The target was the PRD domain of the capsule synthesis positive regulator AcpA from Bacillus anthracis.

Target sequence: PFTEYKEEMLIDYINYIEEKLEIVFYSNDKRRMAFIMTILFKRIKQGHKVKFSEWIIKETMESIYYKKIFEGKNVIKVNKNRSLNIEEQVLLVIMVKLSRYVSKDE

Starting minibinder: SSKEILKILFARMEGYIDQLRVYDALENEVEAKRKELGDKTADRMLKKINKKMLKITEKFVATVLQILRVKRNQ

Predicted complex (target, then binder):
């Protein structure tokens, strides 16, 4: 039984997020984020979608988090074969906003 | 106070994370035993597990959105 989103792959993607946002997540927050994303992305792929209101989607896409992660220069994919869909992107931004971090420039 | 509300919401969120961890492990165990169980039995068990995980996921997301709303008002 193989999963499309392995925890190690998501840790590497979160490292990319840290680079784009110029932050360092607390270690426990990063691991929690990777774990949750592993489970929830697998479930969304299986068709067990998480519905978000139009207002949440709009707020997410207008945020600096979304713009730097998904619309910035040198954007990478979580998996070489597939881009995240909108539900996965919204969930990711929500998890980033939930997590504790410090700015690198301090 | 906002700090007390956040403590309750984070504790609730952590509870849902723990439940997701348990059901994900059960899902993996069913998949590992698929040949022993047979596809029909395994799929039936997975359907029940996934139904539970869907409800827990909805509660988890709602709780996280509540946390973010409270933090915005601080």
């Amino acid at each position: 039984p193989f999963t499309e989103y392995k925890e190690e792959m998501l840790i590497d993607y979160i490292n990319y997020i840290e680079e784009k946002l110029e932050i360092v997540f607390y270690s426990n927050d990063k691991r929690r984020m990777a774990f949750i994303m592993t489970i929830l992305f697998k479930r969304i792929k299986q068709g067990h979608k998480v519905k978000f209101s139009e207002w949440i989607i709009k707020e997410t896409m207008e945020s600096i988090y979304y713009k730097k992660i998904f619309e910035g220069k040198n954007v990478i994919k979580v998996n070489k074969n597939r881009s995240l869909n909108i539900e996965e992107q919204v969930l990711l931004v929500i998890m980033v906003k939930l997590s504790r971090y410090v700015s690198k420039d301090e | 106070s906002s700090k007390e509300i956040l403590k309750i919401l984070f504790a609730r969120m952590e509870g849902y994370i723990d439940q997701l961890r348990v059901y994900d492990a059960l899902e993996n165990e069913v998949e590992a035993k698929r040949k022993e169980l047979g596809d029909k039995t395994a799929d039936r068990m997975l359907k029940k597990i996934n139904k539970k995980m869907l409800k827990i996921t909805e509660k988890f997301v709602a709780t996280v959105l509540q946390i973010l709303r409270v933090k915005r008002n601080q």

All structures and binding effects here were predicted by a model, and experiments might show something different.

The first mutant carried L68M on binder helix 2, where leucine had rested against the target's Ile94 and Lys97. It came out behind in the prediction and was dropped. Methionine kept only Ile94, and the pose shifted, costing helix 1 its contacts with target Leu98. The flexible side chain may have anchored this end less well.

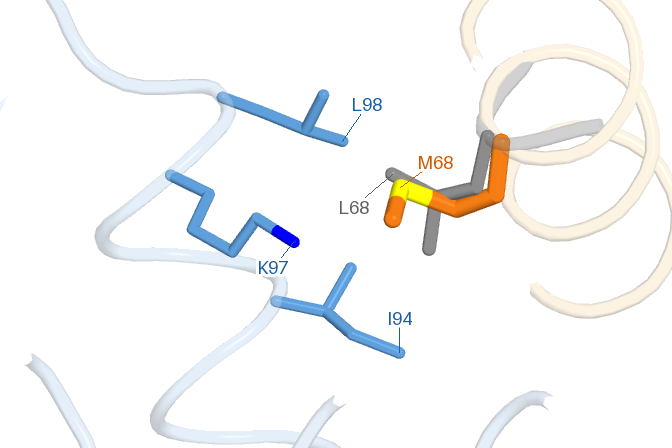
L68M near target Ile94, Lys97 and Leu98, with the old binder laid onto the new pose (old side chain gray, new orange, target residues blue). Here and below, any dashes link polar atoms that lie close in one sampled model; a bond that most other predictions lack is treated as absent in the text.

Next came E14D with N50E. The binder's Glu14, on helix 1, had formed a salt bridge with target Arg32, while its Asn50, on helix 2, had hydrogen-bonded to target Arg43 and touched His48. The prediction was essentially unchanged, so the parent sequence stayed. Asp14 kept the bridge, but Glu50 only grazed the target, a loss perhaps offset by new packing from binder Leu20.

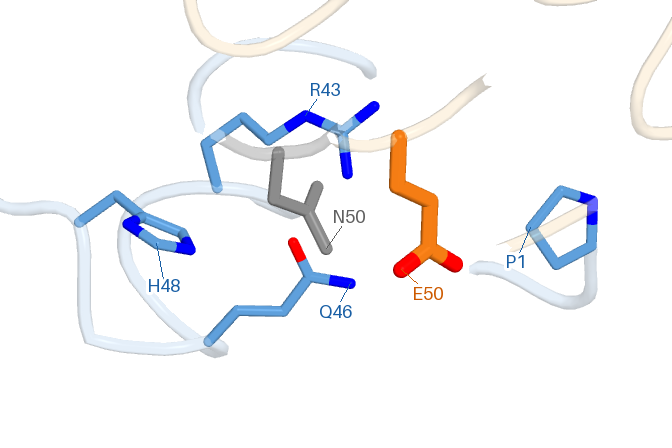
N50E with target Pro1, Arg43, Gln46 and His48.

V61I was then paired with L68M, replacing helix 2 residues that had touched target Phe52 and the Ile94/Lys97 patch, respectively. The pair was computed to be unfavorable. Ile61 met target Leu40 and Val50 instead, Met68 again lost Lys97, and the pose shifted. The resemblance to L68M alone suggested that methionine contributed.

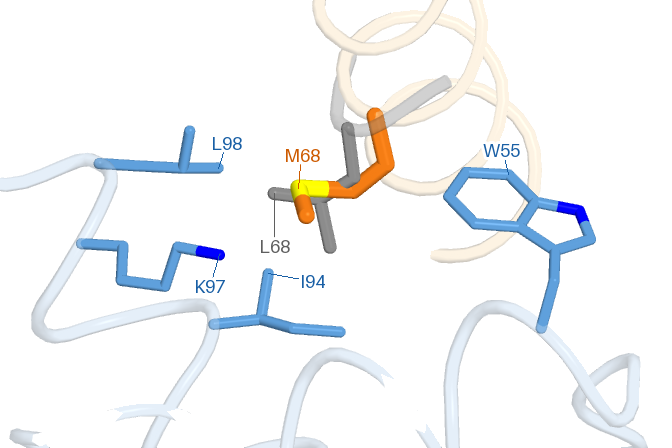
L68M with target Trp55, Ile94, Lys97 and Leu98, the old binder overlaid on the new pose.

N50D put a charge on the binder side chain that had hydrogen-bonded to target Arg43. In the prediction, this mutant came out behind. Aspartate made a salt bridge to Arg43 and kept the backbone hydrogen bond and the packing on target His48, so the contacts did not explain the result.

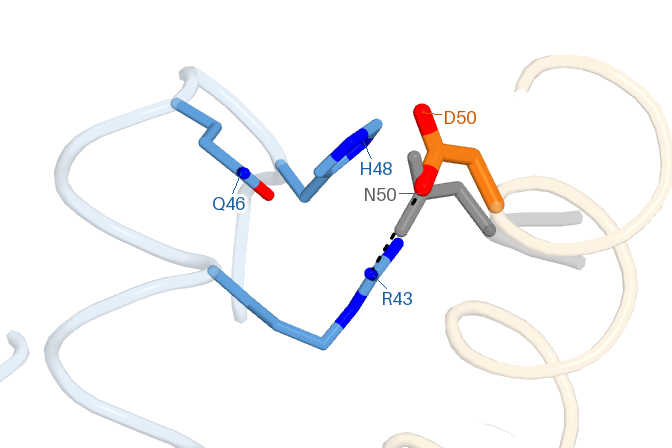
N50D beside target Arg43, Gln46 and His48.

D24Y and M53W added an aromatic side chain to each helix. Binder Asp24 had touched target Ile39 and paired with Lys42, and binder Met53 had lain against target Arg43. The mutant came out about level and was not kept. Trp53 reached target Leu40 and His48 as well, but both salt bridges to Lys42 disappeared, possibly cancelling the gain.

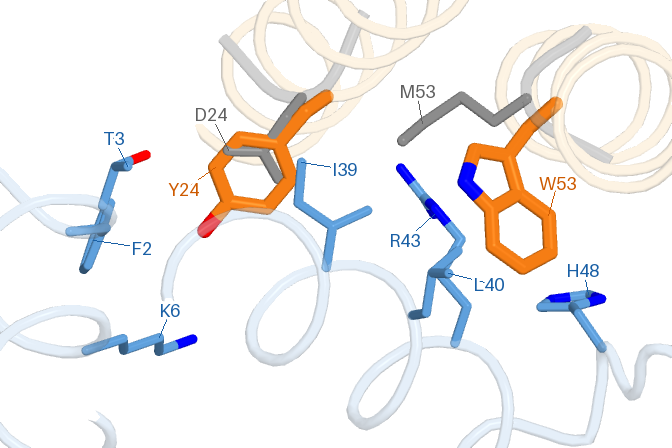
D24Y and M53W with target residues including Ile39, Leu40, Arg43 and His48.

L65N with L68M replaced two helix 2 leucines that had both leaned on target Ile94. This combination was computed to be slightly favorable and became the parent sequence. Asn65 hydrogen-bonded to the backbone and side chain of target Ser53, while Met68 moved to target Trp55 and Ile56. Since L68M alone had been unfavorable, the benefit probably depended on asparagine, whose amide suited the polar groups of that loop.

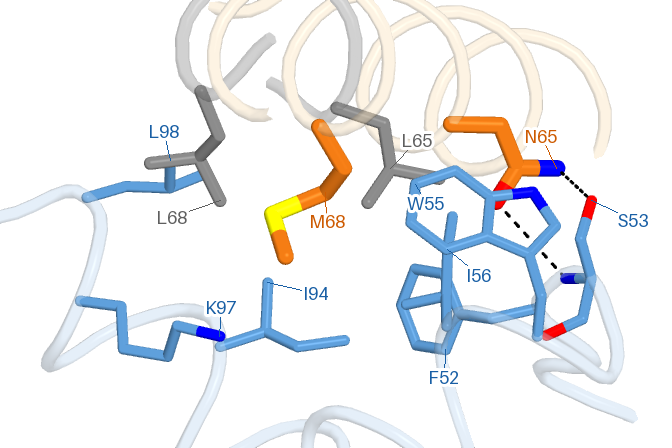
L65N and L68M with target residues including Ser53, Trp55, Ile56 and Ile94.

On this background, V61I was tried alone, where valine had contacted target Val50 and Phe52. It made little computed difference and was left out. Isoleucine touched the same two loop residues, suggesting that an extra methyl group fitted but added little.

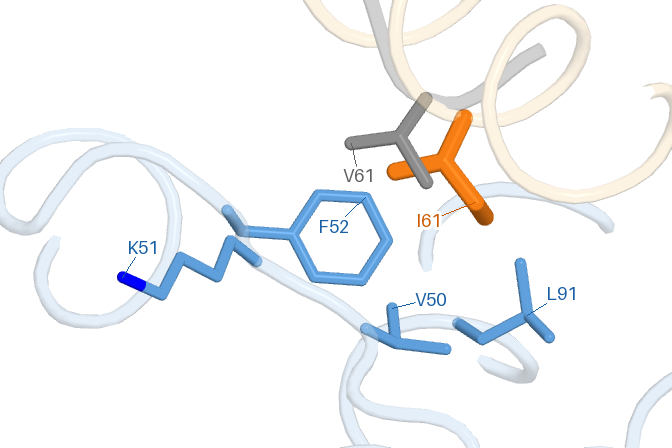
V61I among target Val50, Lys51, Phe52 and Leu91.

Another mutant combined E27I and L54S. Glu27 on binder helix 1 had made polar contacts with target Lys42, Arg43 and Gln46, and Leu54 on helix 2 had touched target His48. The prediction hardly moved, and neither replacement was retained. Ile27 found no stable partner, while Ser54 hydrogen-bonded to Arg43. The glutamate's salt bridges were apparently dispensable or compensated.

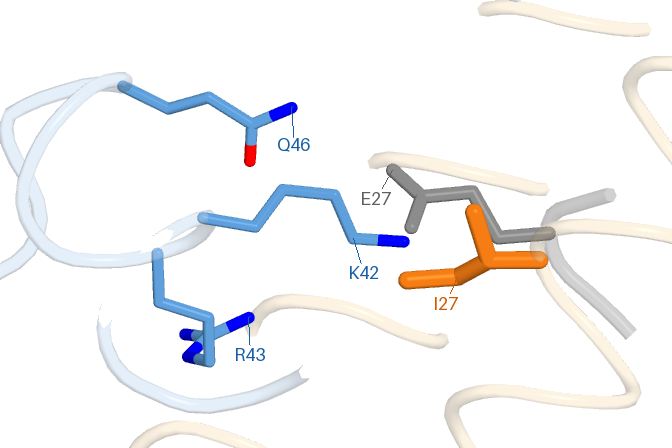
E27I near target Lys42, Arg43 and Gln46.

E58D shortened a helix 2 side chain that had made no lasting contact with the target. It came out ahead in the prediction and joined the parent sequence. Asp58 formed a salt bridge with target Arg43, which let go of binder Glu27, and binder Leu20 and Asp24 settled against target Phe35. The shorter acid may have held its charge in a better position.

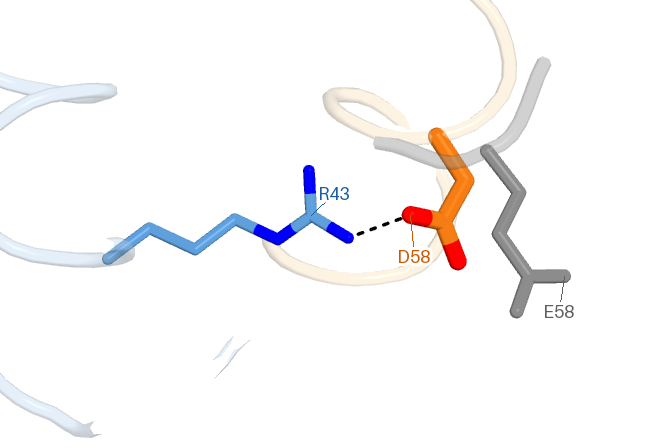
E58D and target Arg43.

E14N and R72K followed. Binder Glu14 had paired with target Arg32, and Arg72, at the end of helix 2, had paired with target Glu59 while resting on Trp55. The computed effect was roughly neutral, leaving the parent sequence in place. Lysine reproduced both arginine contacts, and Asn14 hydrogen-bonded to Arg32, which seemed an adequate substitute for the charge pair.

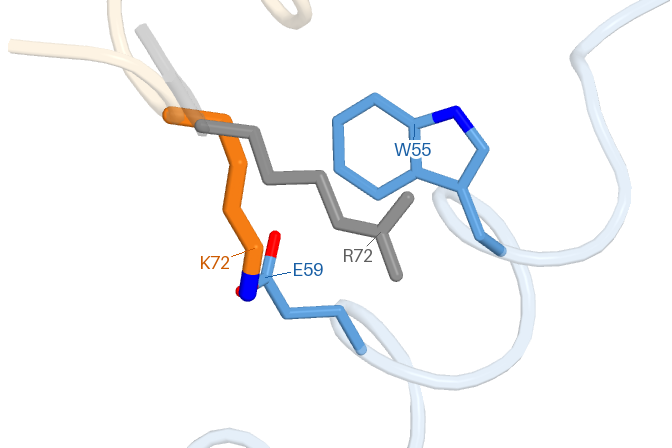
R72K beside target Trp55 and Glu59.

V61W placed a large ring where the binder's valine had met target Val50 and Phe52. The replacement was computed to be unfavorable. Tryptophan also reached target Leu40, Lys51 and Leu91 and bonded to the Lys49 backbone, but binder Ile17 and Leu20 lost packing. Its bulk probably disturbed the seating of helix 1.

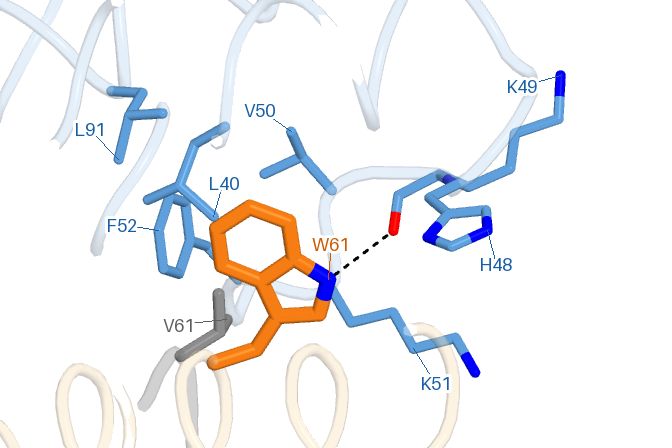
V61W with target residues including Leu40, Lys49, Val50, Phe52 and Leu91.

M13K with V61L changed that same valine along with a helix 1 methionine that had only brushed target Leu98. The prediction put this mutant ahead, and both replacements were carried forward. Leu61 sat against target Leu40 and Val50, Lys13 had no steady partner, and binder Asp18 gained a salt bridge to target Arg32. Leucine plausibly fitted the hydrophobic patch without tryptophan's bulk, though neither replacement was tested alone.

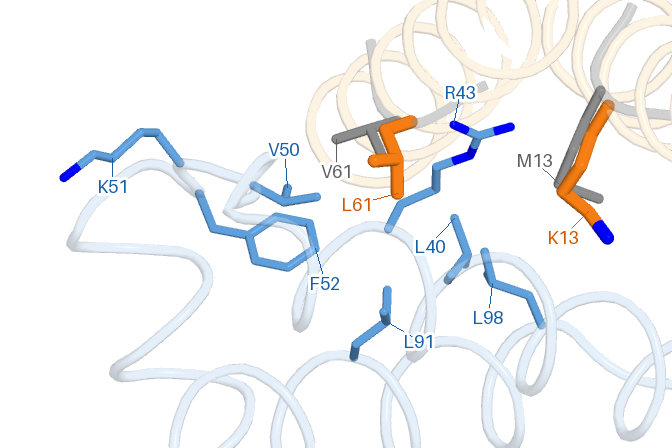
V61L and M13K with target residues including Leu40, Val50, Phe52 and Leu98.

R21W replaced a helix 1 arginine that had paired with target Glu7 and lain against Phe35. It came out about even and was not adopted. Tryptophan kept Phe35 and added target Pro1, Phe2 and Arg31, perhaps trading the salt bridge for packing of similar worth.

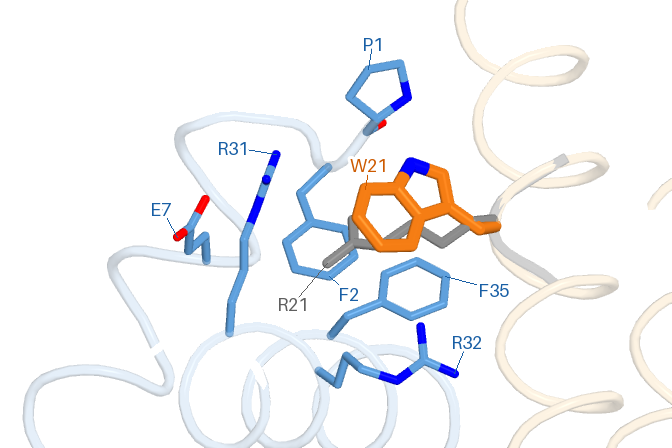
R21W with target residues including Pro1, Phe2, Glu7, Arg31 and Phe35.

E14Q and R72L removed the charges from binder residues that had engaged target Arg32 and Trp55, respectively. No real change was predicted, and the parent sequence stood. Gln14 hydrogen-bonded to Arg32, and Leu72 lay against Trp55 and Glu59, suggesting that neither position required a charge.

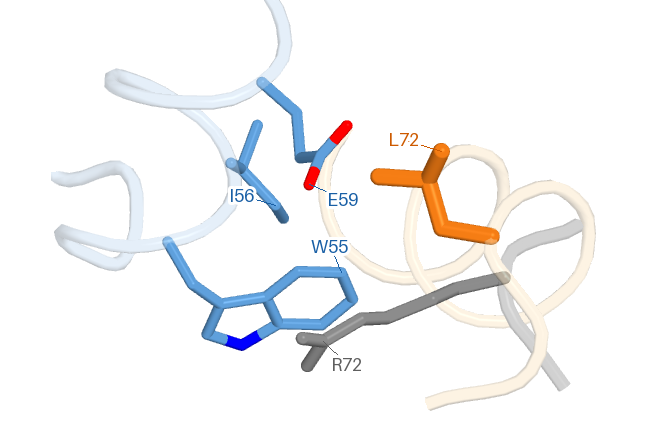
R72L near target Trp55, Ile56 and Glu59.

The best design overall carried M13K, E58D, V61L, L65N and L68M, and came out far ahead of the start in the prediction.

Final sequence: SSKEILKILFARKEGYIDQLRVYDALENEVEAKRKELGDKTADRMLKKINKKMLKITDKFLATVNQIMRVKRNQ

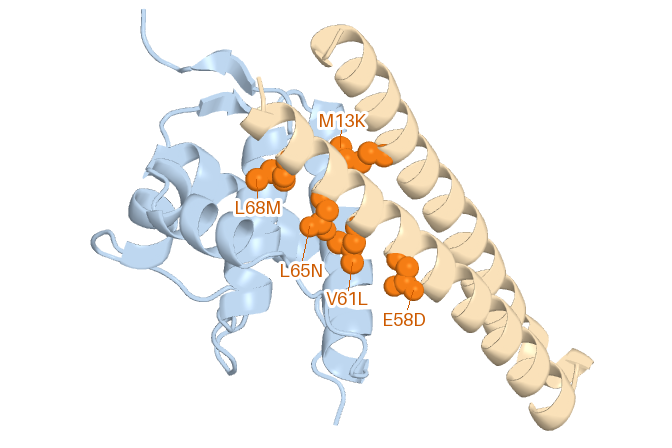
The final complex, with the target pale blue, the binder pale orange and side chains differing from the start as orange spheres.

Taken together, the predictions favored a hydrophobic face spanning two binder helices. Ile17 and Leu20 covered target Phe35, Phe60 met target Ile36, Leu40 and Met95, and the binder's Phe10, Val64 and Ile67 gathered around target Leu98, although none of these was varied. Beside this core, the preferred binder had a medium-sized aliphatic residue at 61, asparagine at 65 together with methionine at 68, and aspartate at 58. The polar bonds first made by Asn65 and Asp58 did not persist in the final model, so those explanations remained tentative.

Binder position 14 accepted acids or amides facing target Arg32, and positions 21 and 72 tolerated either charged or hydrophobic side chains. The predictions argued against tryptophan at 61, aspartate at 50, and methionine at 68 while 65 was still leucine. Large aromatic replacements reached more of the target, but no mutant carrying one improved predicted binding.